Mutating a helical minibinder against an AraC/XylS-type domain

An arginine stood out in the middle of the binding site, a long, positively charged side chain with leucine, alanine and threonine nearby. It belonged to the target, an HTH araC/xylS-type domain-containing protein from an Acidobacteriota bacterium. The binder was a 63-residue design with two helices joined by a loop.

Target sequence: MSYDPRLLFAQICVHLDQTPARSLVDLSREFQVAARTIQGVVAEMTGGGKFTSFRDDILIARLTRLFLAQPNSPIKEISFELGYKSSRTFARAVRRAFGASPAELRKQIATDIAGQHAHRPRSAAAKTH

Starting binder: MEEEEEESEEEEEFMKELLEIIEELLKTAFVLSKIGGKKSGFYYRIVIAFIAILLKLLSFFLQ

Computed backbone of the complex, before any changes:
């Protein structure tokens, strides 16, 4: 079985963006390549990054998109949409990736957006400091 | 030979999916850039880093 590392990495990115809950074993089986090959392609394309760290980054990027677009969607429904079998597994993944719960990530994003409106200058002169 | 046409069509569809992801990430990054770089630094940097990786990947396919 032959592969193009760039094409394989692109497939990994698209698949994890859709379903970041997928494990290395799941992708190895789906793409018909050894897990070591997936790890190697990820490391090469990310400058030494590990698969789990890369997947966690994709998860955070996807959650940031979702929480901006759907700030009121139930976290349980989001977790199942992203492929997690339980809210506990989802929360553990987010805590590993972000350092806090999914609800805390959502709250931080919402707080930062509210601060954006409060920091908007009312006149151009306010920008000079 | 006759597999080249099917692989080219799969690559084109796959490229379209990558471009859609990049577009959504860019819109997200634009919204986040207006925050002024305060408490949002962590997830903003992750979004920016992922965009950079996907753009490098895209450049390989366009060459």
């Amino acid at each position: 079985m032959s592969y193009d590392p760039r094409l394989l990495f692109a497939q990994i990115c698209v698949h994890l963006d859709q379903t970041p809950a997928r494990s290395l074993v799941d992708l190895s089986r789906e793409f018909q390549v050894a897990a070591r090959t997936i790890q190697g392609v990820v490391a090469e394309m990310t400058g030494g990054g590990k698969f789990t760290s890369f997947r966690d980054d994709i998860l955070i990027a996807r959650l940031t998109r979702l929480f901006l677009a759907q700030p009121n969607s139930p976290i349980k429904e989001i977790s199942f949409e992203l492929g997690y079998k339980s809210s506990r597994t989802f929360a553990r993944a987010v805590r590993r990736a972000f350092g806090a719960s999914p609800a805390e990530l959502r709250k931080q994003i919402a707080t930062d957006i509210a601060g954006q409106h409060a920091h908007r200058p009312r006149s151009a002169a306010a920008k000079t400091h | 030979m006759e597999e080249e046409e099917e692989e080219s069509e799969e690559e084109e569809e796959f490229m379209k999916e990558l471009l859609e992801i990049i577009e959504e990430l860019l819109k997200t990054a634009f919204v986040l850039s207006k925050i002024g770089g305060k408490k949002s630094g962590f997830y903003y940097r992750i979004v920016i880093a992922f965009i950079a990786i996907l753009l490098k990947l895209l450049s390989f396919f366009l060459q």

Nothing was measured in a laboratory: a model computed both the structures and the effect of each change. Every variant was made from, and compared with, the best design so far, called the parent sequence. Mutations always refer to the binder.

In the starting complex, that arginine, target R65, formed a salt bridge with binder E24. The binder's first helix ran from target L7 and V14 past R65 to Q116. Its second helix ran back from target D112, past D57 and F54, to R6.

The first variant combined K38R and F60Q and was far less likely to bind, by the model. Binder K38, in the loop, had made no steady contact, whereas F60, near the end of the second helix, had rested against target R6. Glutamine lacks a flat ring to lay against an arginine, a possible cause, but the variant could not be placed with confidence and neither mutation was tested alone.

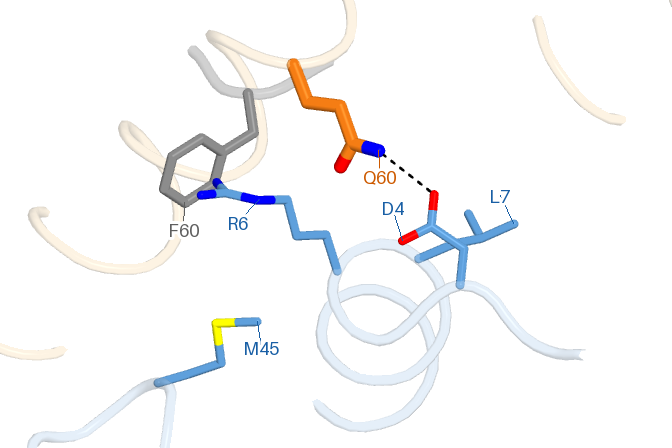
F60Q near target R6, L7 and M45, with the old side chain in gray, the new one in orange and target residues in blue. These views use one predicted model apiece and draw its polar contacts as dashes; the text counts only contacts that most of the models share.

L57F sharply lowered the predicted chance of binding. Binder L57, on the second helix, had fitted against target R6, F9 and A10, and with phenylalanine there the model found no reliable arrangement. As both side chains are hydrophobic, the problem was probably size or shape.

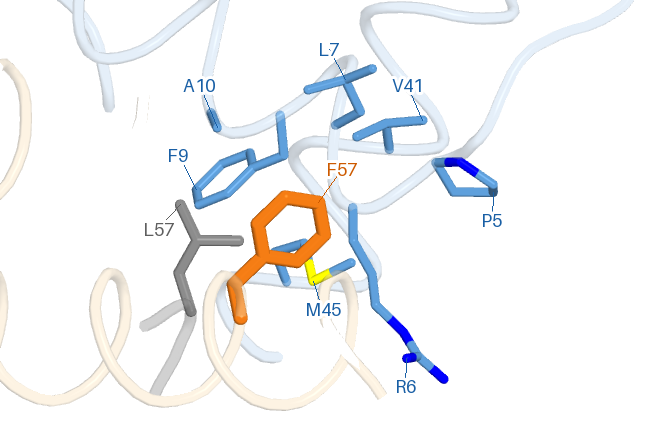
L57F laid onto the earlier design's pose, near target R6, F9 and A10.

T28V with L57K also came out much less likely to bind, with no trustworthy pose. Binder T28, on the first helix, had touched target R65 and L68, and valine is similar in size. Lysine at 57 would bring a positive charge to a largely nonpolar spot beside target R6, making it the stronger suspect, though an unproven one.

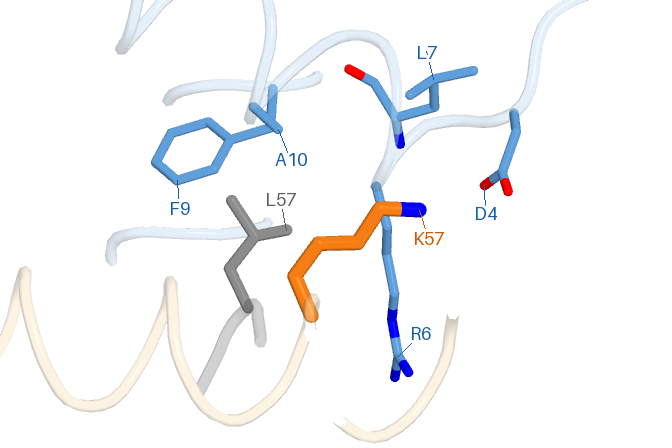
L57K beside target R6, F9 and A10.

The model rated L18F with Y43S far below the parent sequence and could not dock it convincingly. Binder L18, on the first helix, had lain against target V14. Binder Y43, on the second, had contacted target L105 and I109 and hydrogen-bonded to D112. Serine is probably too short for either job, although the bulkier residue at 18 may also have contributed.

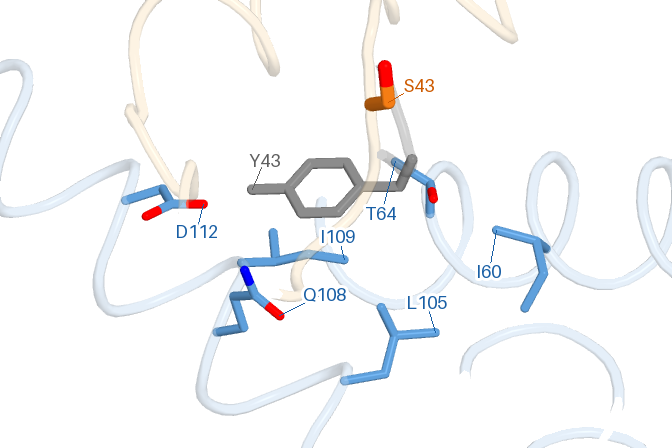
Y43S laid onto the earlier design's pose, near target L105, I109 and D112.

Pairing K38R with V47L made binding much less likely in the prediction, again leaving the pose uncertain. Binder V47, on the second helix, had sat against target A61 and T64. Such small neighbours let a helix approach closely, so leucine may have been too long. The loop mutation's share was unknown.

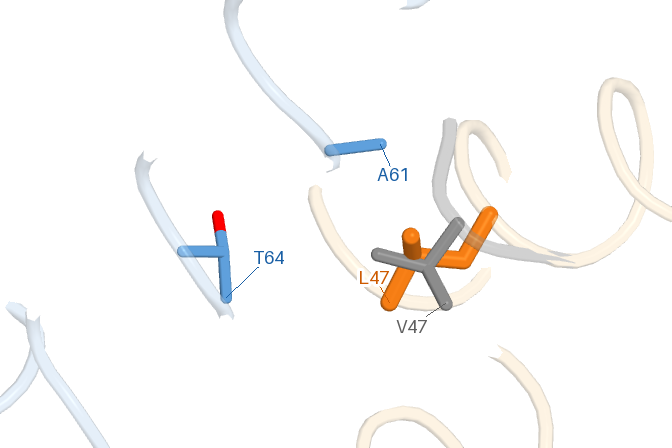
V47L next to target A61 and T64.

K34R was far less likely to bind, according to the model. Binder K34, late in the first helix, had touched target Q116; arginine kept that contact and added a salt bridge to D112. However, the binder shifted. Its T28 and V31 gained contact with target T64, while F14 lost target L7 and Q11, and E17 lost target V14. The new salt bridge seemed to come at the expense of the helix's other end.

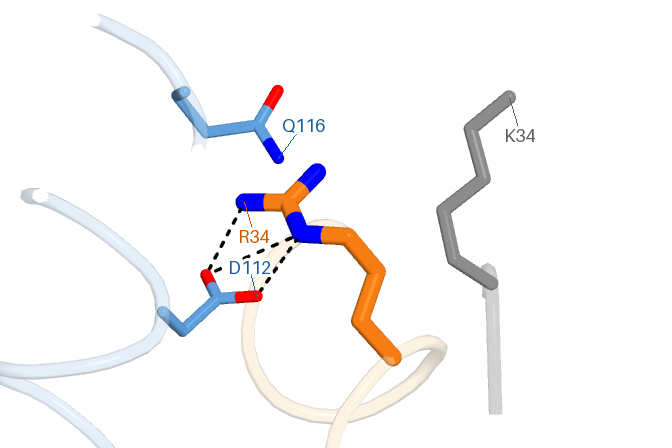
K34R near target D112 and Q116, with the old binder laid onto the new pose.

K39Q together with A49K was more likely to bind, by the model, and became the parent sequence. In the loop, Q39 only grazed target Q108 and D112, as the lysine had. On the second helix, A49 had made no steady contact, but K49 reached target D57 in a salt bridge. That charge pairing plausibly explained the gain, though it was not isolated. Binder I35 meanwhile lost contact with target Q116.

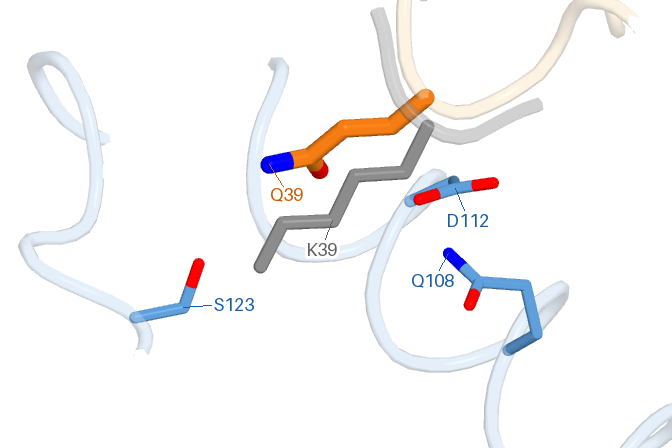
K39Q near target Q108 and D112.

E10R with I21L left the predicted chance of binding about the same, so the parent sequence was kept. On the first helix, R10 gave up the hydrogen bond from E10 to target Q11. Binder I21 had touched target V14 and D17, and leucine retained only D17. Binder L32 and F50 gained contacts with target T64 and C13, respectively, perhaps offsetting the losses.

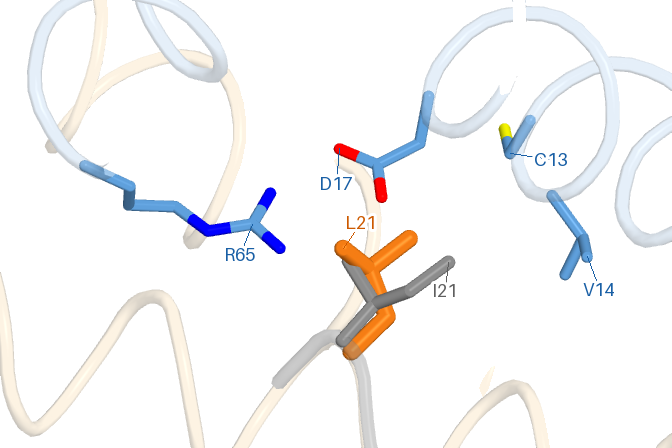
I21L among target C13, V14, D17 and R65.

The model saw little difference with I35A and S40T, and neither was carried forward. At the end of the first helix, alanine kept the isoleucine's contact with target D112 but lost I113. In the loop, threonine settled against D112, which serine had only brushed. A large hydrophobic residue at 35 appeared dispensable in this combination.

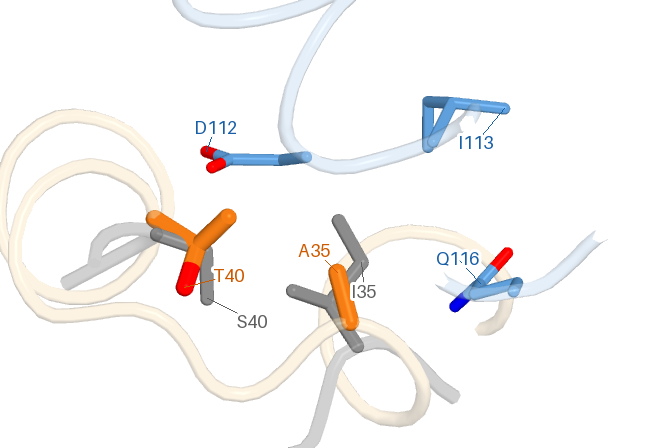
I35A and S40T near target D112, I113 and Q116.

Combining I35K and I53Y gave a variant modelled as less likely to bind. K35 lost the contacts with target D112 and I113 and scarcely reached Q116. On the second helix, Y53 kept the isoleucine's contacts with target F9 and F54 and added T46, but binder F50 lost target F54 and binder F61 lost target R6. The larger ring may have disturbed its neighbours, or the lysine may have been responsible.

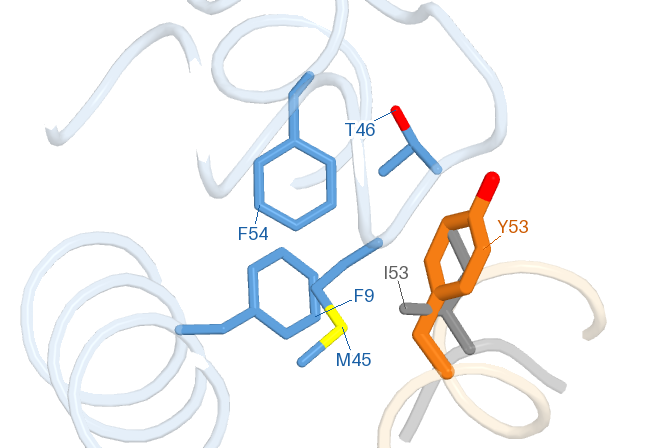
I53Y among target F9, M45, T46 and F54.

With E24Y and V47L, the predicted likelihood of binding fell steeply, and no dependable pose emerged. Tyrosine could not reproduce the salt bridge from binder E24 to target R65, and leucine again replaced the compact valine facing target A61 and T64. V47L had now appeared in two poor variants, which was suggestive, but each carried another mutation.

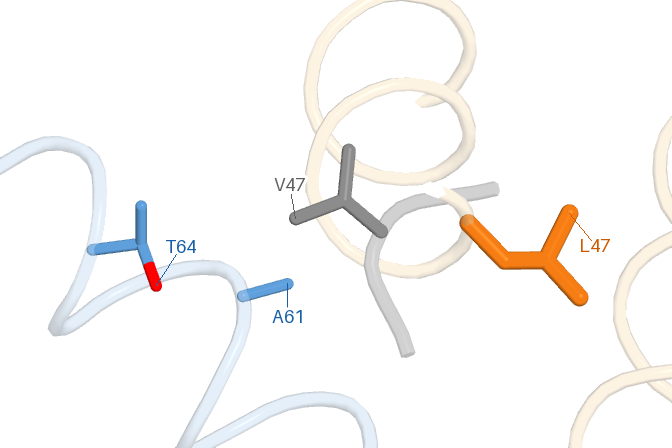
V47L facing target A61 and T64.

V31E with Q39K was about as likely to bind as the parent sequence, by the model, and was set aside. Binder V31, on the first helix, had leaned on target L68, whereas glutamate only skimmed L68 and Q116. The restored K39 made no steady contact. Undoing K39Q at no apparent cost supported the idea that K49 had supplied the earlier gain.

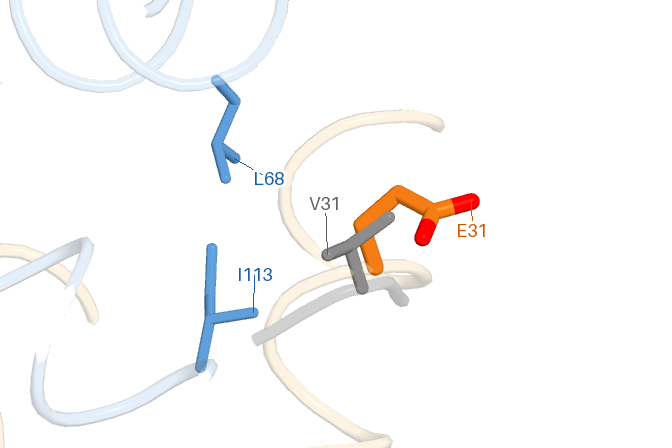
V31E near target L68 and I113.

S40K made no appreciable difference to the prediction and was not kept. The loop serine had only a faint contact with target D112, and lysine formed nothing lasting. Placing an opposite charge nearby evidently did not guarantee a salt bridge.

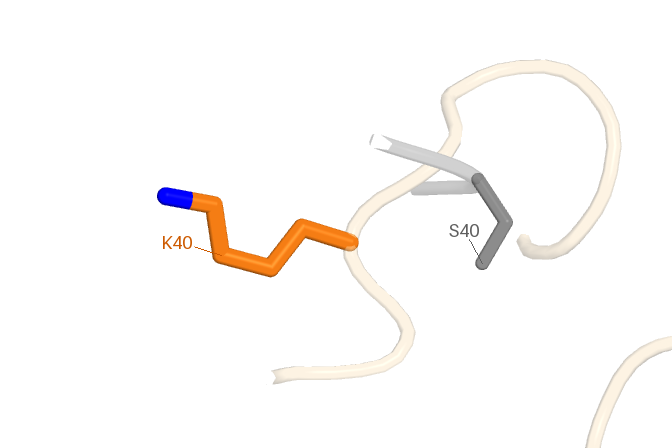
S40K with the old binder laid onto the new pose and no target residue close enough to draw.

By the model, L18D alone made the binder far less likely to bind. Leucine had covered target V14, and with aspartate the binder could not be positioned reliably. Burying a carboxylate against a valine means stripping away its water with no partner in return, which probably accounted for the drop.

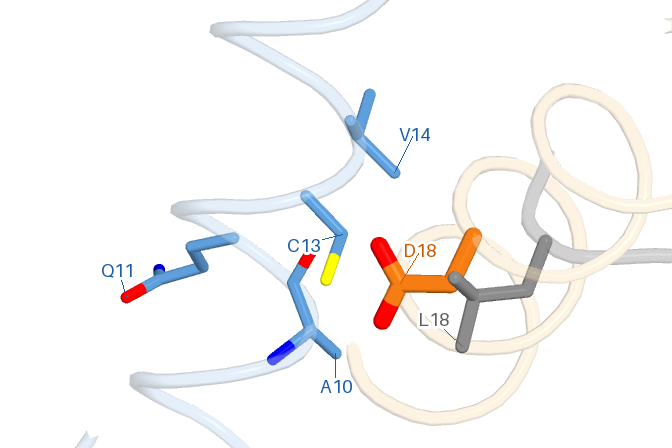
L18D laid onto the earlier design's pose, near target A10, Q11, C13 and V14.

E10L with K38R left the modelled chance of binding essentially unchanged, and the parent sequence stayed. Neither new side chain held a steady contact, and the hydrogen bond from binder E10 to target Q11 again seemed expendable. The tolerance of K38R here suggested that its earlier partners, F60Q and V47L, had caused those losses.

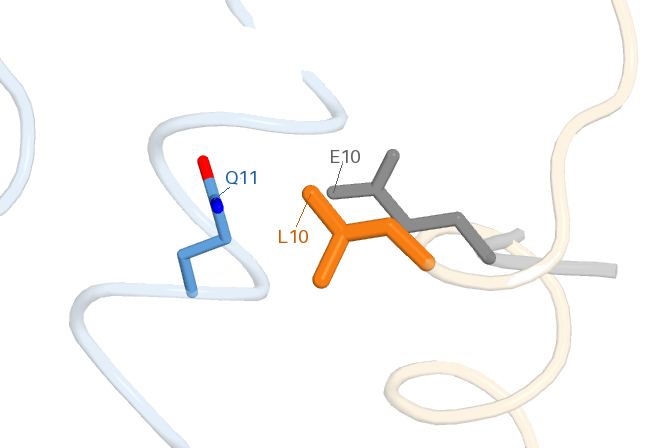
E10L near target Q11.

I21Q produced a large fall in the predicted likelihood of binding. Glutamine kept contact with target D17 but lost V14, which binder L18 also stopped touching. The tolerated I21L variant had similar contacts at position 21, so these alone did not explain the fall. The likelier distinction was that leucine preserved a hydrophobic surface and glutamine introduced a polar one.

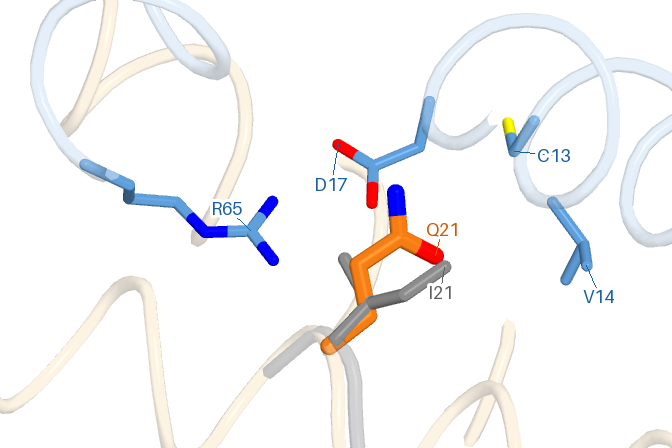
I21Q among target C13, V14, D17 and R65.

The model judged I21A with I46T less likely to bind. Alanine lost target V14 and hardly reached D17. On the second helix, T46 still touched target D57 and I60, as isoleucine had. Both mutations removed hydrophobic bulk, and the effect could not be divided between them, although it fitted a preference for a sizeable nonpolar residue at 21.

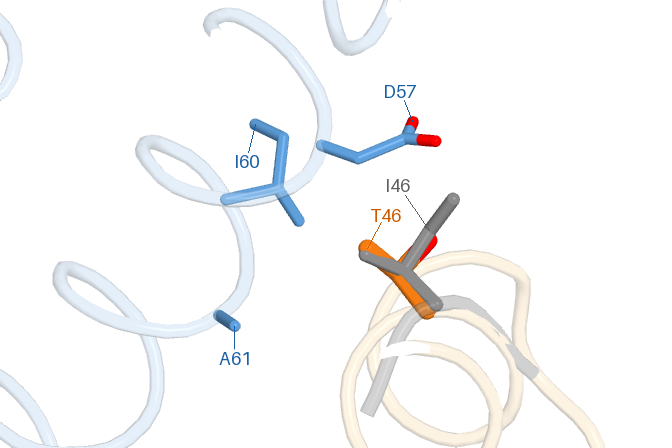
I46T near target D57, I60 and A61.

F14T raised the predicted chance of binding and became the parent sequence. In the preceding parent sequence, binder F14 had touched target Q11 and V14. Threonine instead met target L7, A10 and Q11, and at the far end of the same helix binder I35 regained target Q116. The smaller side chain may have let the helix sit more comfortably.

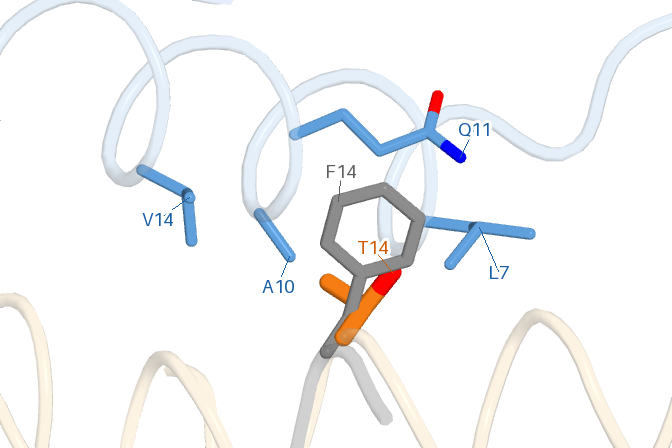
F14T among target L7, A10, Q11 and V14.

L18F with L32H was much less likely to bind, in the model's estimate. Binder L18 had contacted target A10 and V14, whereas phenylalanine left V14 for F9, A10 and C13. Further along the first helix, H32 kept the leucine's contact with target T64 but lost L68. Binder L25 also lost target R65, and binder T28 lost target L68. Either mutation could have unsettled the helix.

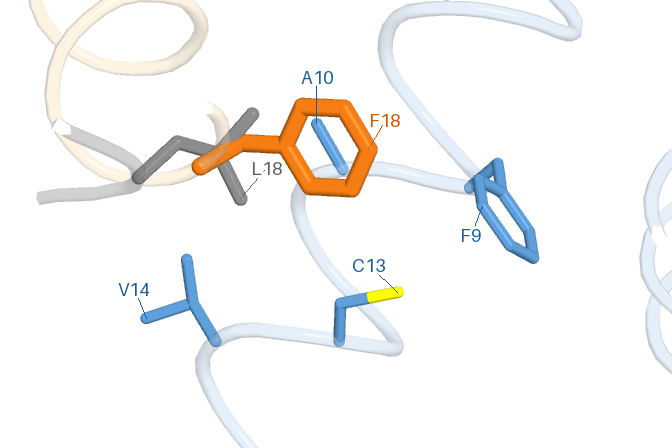
L18F among target F9, A10, C13 and V14.

The best design overall carried F14T, K39Q and A49K. It had a confidently predicted interface and was more likely to bind than the starting design, by the model.

Final binder: MEEEEEESEEEEETMKELLEIIEELLKTAFVLSKIGGKQSGFYYRIVIKFIAILLKLLSFFLQ

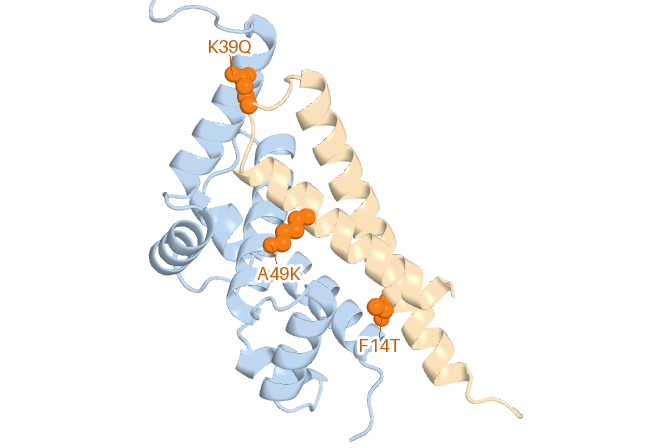
The final complex, with the target in pale blue, the binder in pale orange and the side chains that differ from the start as orange spheres.

For this target, the predictions favored hydrophobic side chains of the right size: leucine at binder position 18 against target A10 and V14, isoleucine or leucine at 21 near target V14 and D17, and leucine at 57 against target R6, F9 and A10. At 14, threonine was preferred to phenylalanine. Paired mutations gave weaker support for keeping binder V47 against target A61 and T64, F60 against target R6, and Y43 hydrogen-bonded to target D112. They likewise supported salt bridges from binder E24 to target R65 and from binder K49 to target D57.

Binder positions 10, 31 and 38 to 40 appeared tolerant of the changes tried. The predictions argued against a charge at 18, a polar residue at 21, an aromatic ring at 57, and arginine at 34, whose extra salt bridge came with a shifted binder.